User: The site on OsmC, the osmotically inducible protein from Actinomycetes, poses a chemical problem: its helices mix small alanines and glycines with a bulky tryptophan and assorted polar groups. Which side chains let a 66-residue minibinder fit such an uneven surface?

Target: MKAHGSASWHGSWREGGGQLSTASGSMHAVGYTYASRFESTDGVSPEELLAASYAGCLNQAFANAFGWGNFIAERIDTTVEVETLLGMPDGPPGRIHITMRASVDGITESQFTGLTNAAKNGCLIGRMLGVTSTMDAQLITSAPAGACTAGEA

Starting binder: GSFDFSNMSKEELQALFDDQFADLPAKVERQAAENGLSPEQAEDLKKEQRYMLEFVKKQMMEQADQ

Expert: Every structure and outcome here is computed, and none is measured. Each step edits the parent, meaning the best binder so far, and is compared with it.

User: Binder Ser2, in the opening loop, rests on target Phe71. Is the S2P version a better binder?

Expert: No, they are predicted to be on par. Proline touches the same ring, and the parent stays.

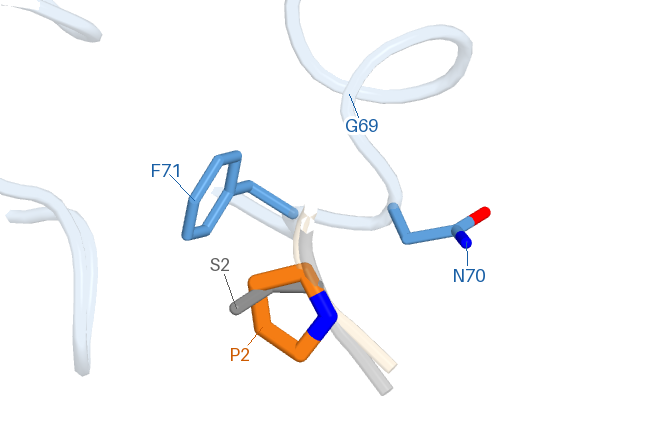
S2P beside target Gly69, Asn70 and Phe71, with the old side chain gray, the new one orange and target residues blue. Throughout, dashed lines are the polar contacts of just the one model drawn; only those that persist from model to model count as bonds in the text.

User: Met52, in the binder's second helix, touches target Ala61, Asn64, Ala65, Trp68 and Ala119. Does M52T retain less affinity?

Expert: Yes, it is predicted to retain less. No reliable pose emerges, but threonine is probably too short to reach across those alanines.

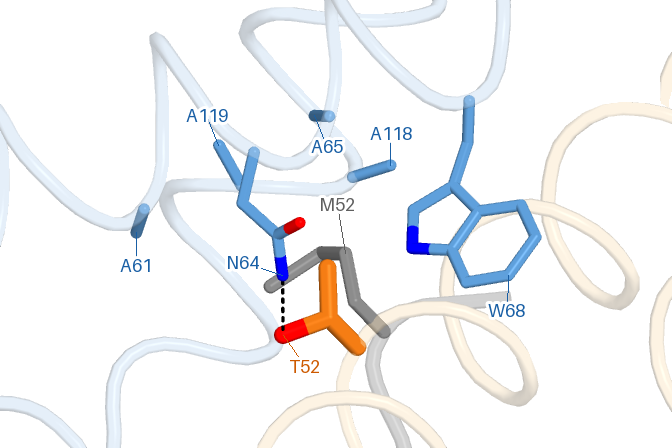
M52T near target Ala61, Ala65, Trp68 and Ala119.

User: Binder Asp4 grazes target Gln111, while binder Gln49 hydrogen-bonds to target Asn64 and Trp68 and lies against the tryptophan. Is binding gained or reduced with D4Y+Q49I?

Expert: Predicted binding is reduced. The geometry is uncertain; losing glutamine's amide may matter, but neither edit is isolated.

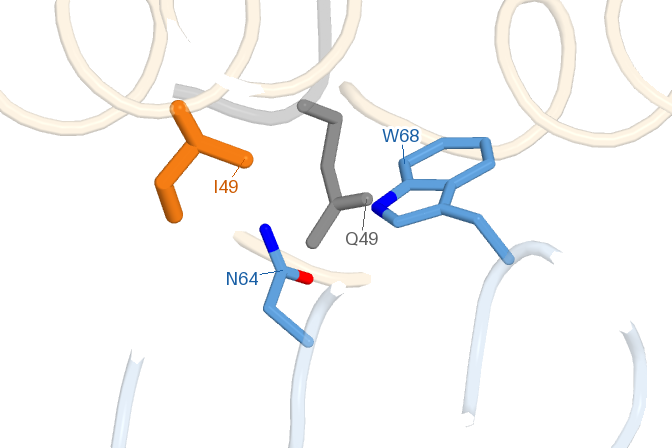
Q49I beside target Asn64 and Trp68.

User: Does S2A, at the serine touching target Phe71, reduce the binder's hold?

Expert: No, the modelled hold is about the same. Alanine's placement is unclear, but the serine hydroxyl seems dispensable.

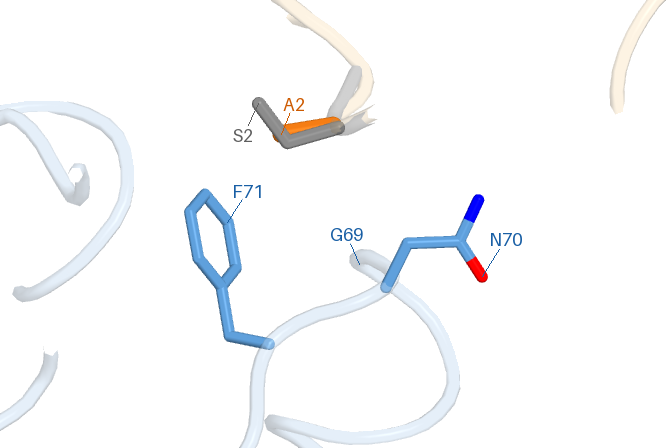
S2A near target Gly69, Asn70 and Phe71.

User: Binder Phe3 lies against target Gly69 and Asn70, with backbone hydrogen bonds to Gly69 and Gln111. Binder Phe55, in the second helix, meets target Asn121, Gly122 and Arg127. Does F3D+F55Y bind less or more avidly?

Expert: About equally avidly, by prediction. Without a dependable structure, two harmless edits cannot be told from two that cancel.

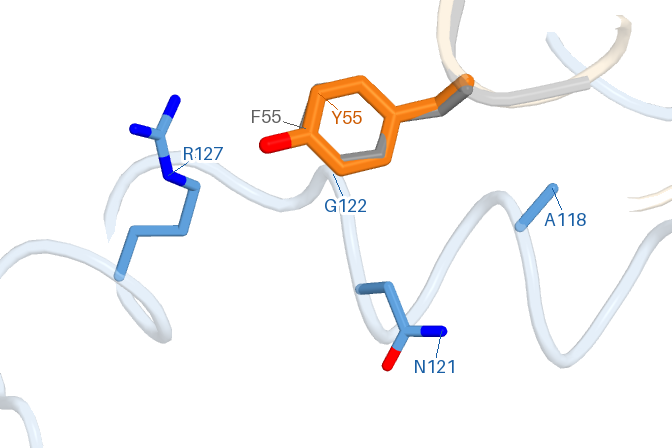
F55Y near target Asn121, Gly122 and Arg127.

User: Binder Ser6 and Gln63 both brush target Ser110, and the glutamine also skims target Thr113 and Gly114. Is S6T+Q63W a better binder?

Expert: No, the predictions put it level with the parent. Both new side chains settle against those same neighbors, so closer contact alone seems insufficient.

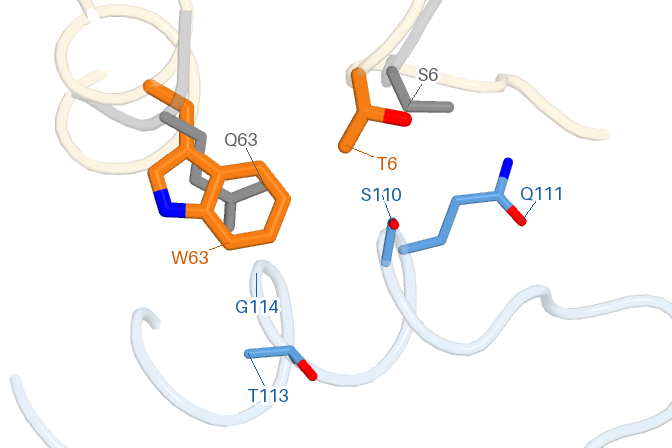
S6T+Q63W near target Ser110, Thr113 and Gly114.

User: Does M52I, replacing the methionine among the target's alanines, retain less affinity?

Expert: Yes, computed affinity falls, and the pose is unresolved. Isoleucine is hydrophobic but, like threonine, branches near the backbone, suggesting that methionine's slender, flexible reach matters.

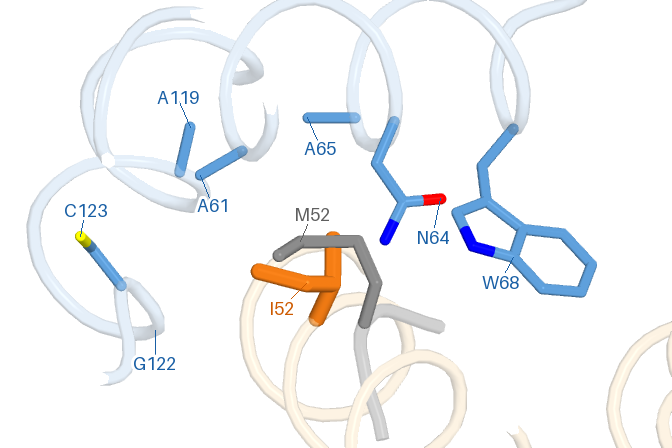
M52I near target Ala61, Ala65, Trp68 and Ala119.

User: Is binding gained or reduced with S2R, at the serine beside target Phe71?

Expert: Neither; predicted binding is essentially unchanged. Arginine finds no steady partner, and binder Phe3 loses its backbone bond to target Gly69. The contacts do not explain the tie.

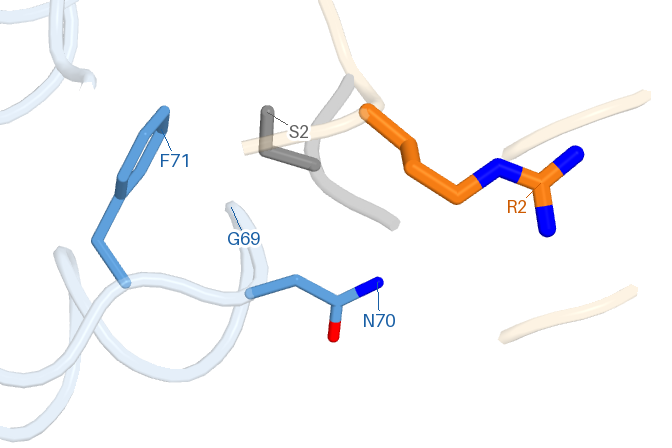
S2R near target Gly69, Asn70 and Phe71.

User: Q49F replaces the second-helix glutamine bonded to target Asn64 and Trp68. Does it reduce the hold?

Expert: Yes, the predicted hold is reduced. No trustworthy pose is available, but both variants with a hydrophobic replacement here fare worse, which points to a role for the amide.

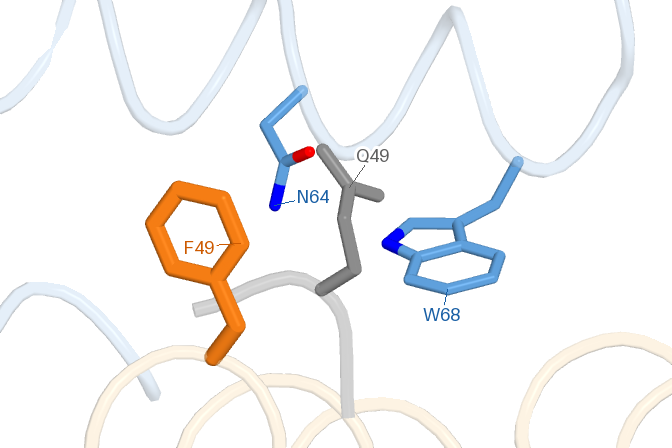
Q49F beside target Asn64 and Trp68.

User: Binder Phe3 lies along target Gly69 and Asn70, and binder Ser6 hardly reaches target Ser110. Does F3Y+S6D bind less or more avidly?

Expert: More avidly in the predictions, so it becomes the parent. Binder Tyr3 keeps the old contacts, Asp6 hydrogen-bonds to target Thr108 and Ser110, and binder Gln63 gains a bond to that serine. A carboxylate suits these hydroxyl-bearing neighbors, though either edit could supply the gain.

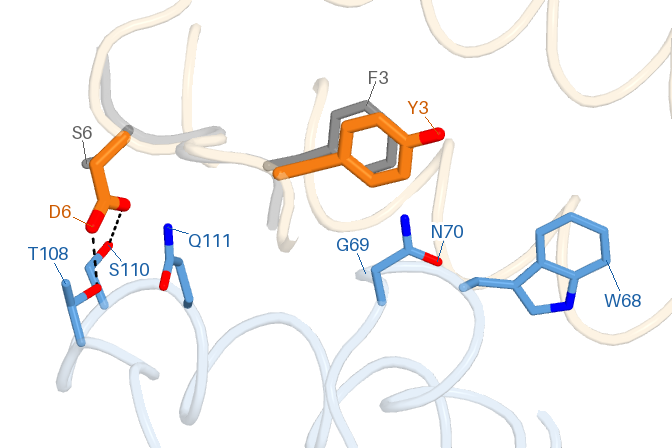
F3Y+S6D near target Gly69, Asn70, Thr108 and Ser110.

User: Binder Asp4, in the loop, only grazes target Gln111. Is the D4N version a better binder?

Expert: No, they are computed to be on par. Asparagine hydrogen-bonds to that glutamine, perhaps merely replacing a bond to water.

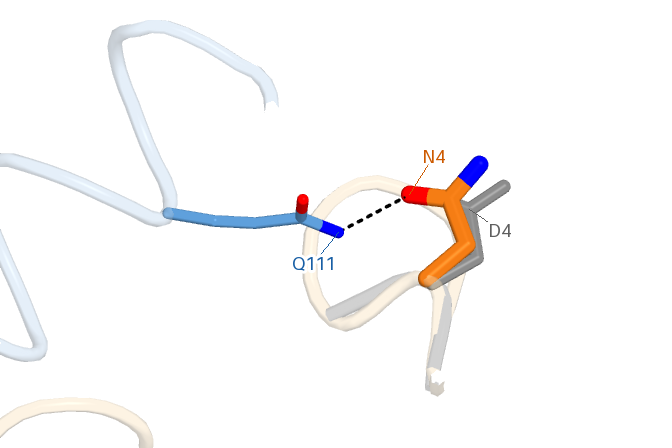
D4N beside target Gln111.

User: Binder Ser2 still touches target Phe71. Does S2P on this parent retain less affinity?

Expert: No, it is predicted to hold more, and proline is carried forward. It touches the same ring and may stiffen a loop now anchored by binder Asp6. Its contacts alone do not explain why it was neutral earlier.

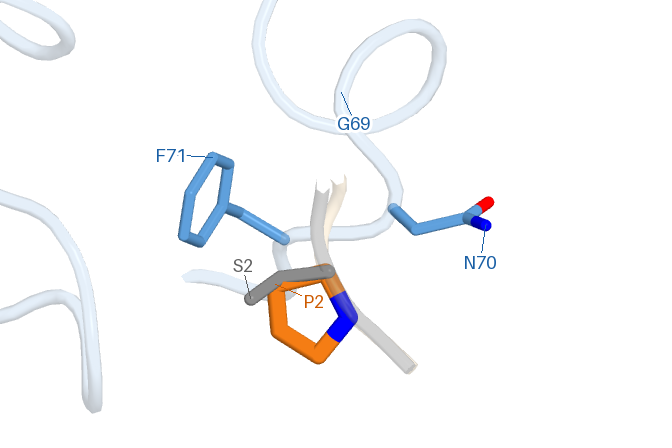
S2P near target Gly69, Asn70 and Phe71.

User: Binder Asp6 bonds to target Thr108 and Ser110, while binder Leu53, in the second helix, leans on target Trp68. Is binding gained or reduced with D6S+L53K?

Expert: Reduced, by prediction. Serine loses both bonds, while lysine still meets the tryptophan. Binder Gln20 and Gln49 also lose bonds to target Trp68 and Asn64, respectively. A looser loop or the added charge could be responsible.

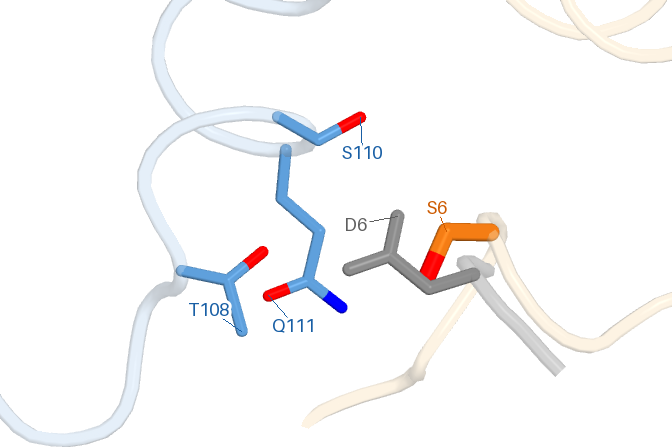
D6S near target Thr108, Ser110 and Gln111.

User: Binder Phe5 touches target Gly69, Gln111 and Leu115. Gln20, in the binder's first helix, bonds to the backbone of target Trp68. Does F5L+Q20D bind less or more avidly?

Expert: About equally avidly, as modelled. Leucine only skims target Ser110, and aspartate touches the tryptophan without that bond. The loop rearranges, with binder Pro2 leaving target Phe71 for Gly69, Asn70 and Gln111, which may offset the losses.

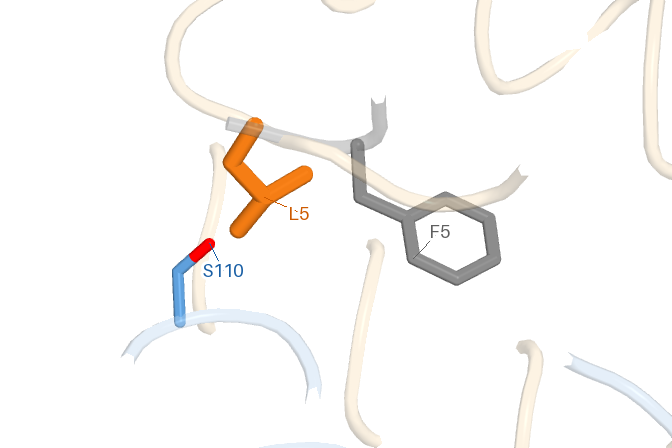
F5L near target Ser110, with the old binder laid onto the new pose.

User: Binder Gly1 makes a backbone bond to target Asn70, and binder Leu53 meets target Trp68. Does G1N+L53V reduce the hold?

Expert: Yes, the expected hold is reduced. Both contacts persist, so they do not explain it. The shorter valine may cover the tryptophan less well, but its effect is not isolated.

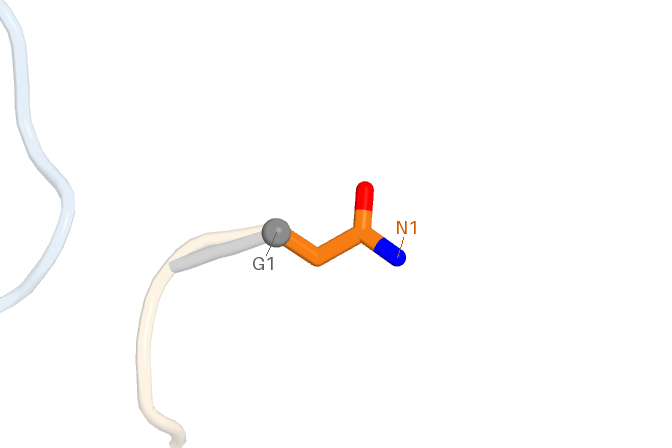
G1N, with no target residue close enough to be drawn.

User: Binder Gln59, in the second helix, lies against target Gly114 and Asn117. Is Q59M a better binder?

Expert: No, the two are predicted to be comparable. Methionine adds contact with target Ala118, but losses elsewhere, including binder Phe5 against target Leu115, may cancel that.

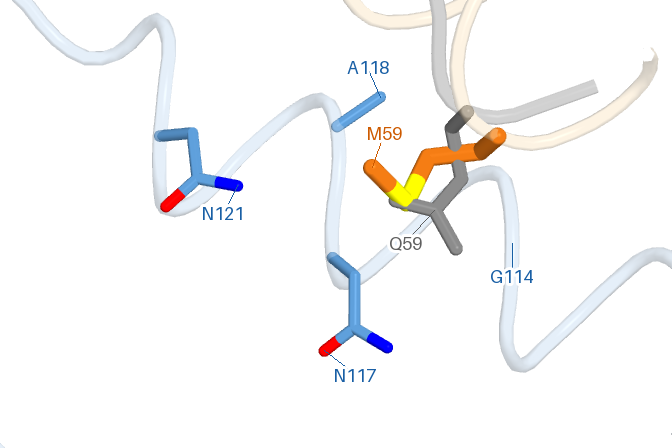
Q59M near target Gly114, Asn117 and Ala118.

User: Binder Phe55 sits against target Ala118, Asn121, Gly122 and Arg127. Does F55S retain less affinity?

Expert: No, it is predicted to hold far more, and it becomes the parent. Serine hydrogen-bonds to the backbone of target Ala118. Binder Val56 now touches that alanine, and binder Glu48 forms a salt bridge with target Arg127, although binder Tyr51 and Met52 give up some contacts. Removing the bulky ring probably lets the helix settle closer to the target.

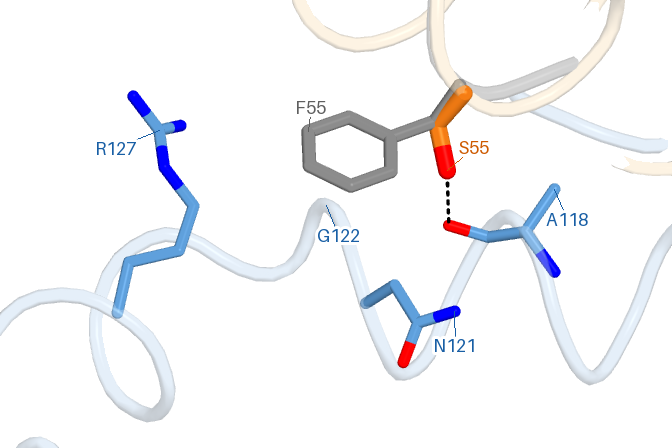
F55S near target Ala118, Asn121, Gly122 and Arg127.

User: Which design ranks best overall?

Expert: The one carrying S2P+F3Y+S6D+F55S, which is predicted to bind far better than the start and has a confidently modelled interface.

Its sequence: GPYDFDNMSKEELQALFDDQFADLPAKVERQAAENGLSPEQAEDLKKEQRYMLESVKKQMMEQADQ

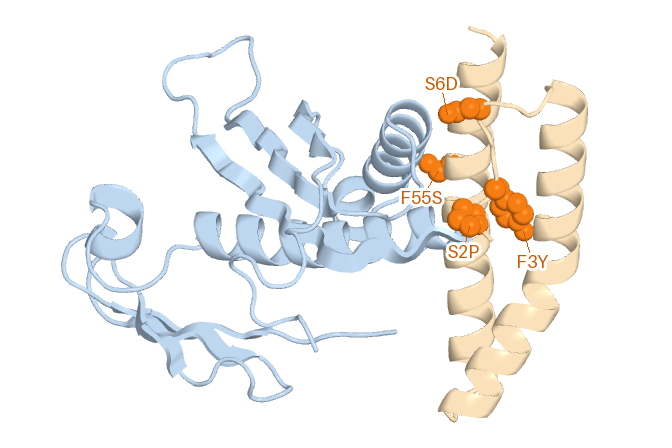
The whole final complex, with the target pale blue, the binder pale orange and side chains that differ from the start as orange spheres.

User: What does this target want from a binder?

Expert: Along the binder's second helix, the predictions favor a small hydrogen-bonding serine at 55 against target Ala118, a flexible methionine at 52 among the target's alanines, and a glutamine amide at 49 beside target Trp68. Leucine at 53 also seems to suit that tryptophan, though the evidence comes from paired edits.

In the binder's loop, they favor tyrosine at 3 together with aspartate at 6, which bonds to target Thr108 and Ser110, and proline at 2 once that pair is present.

They argue against a bulky ring at 55, short branched residues at 52, hydrophobic replacements at 49 and, more tentatively, lysine or valine at 53. Extra contacts at 4, 59 or 63 are no guarantee of stronger predicted binding.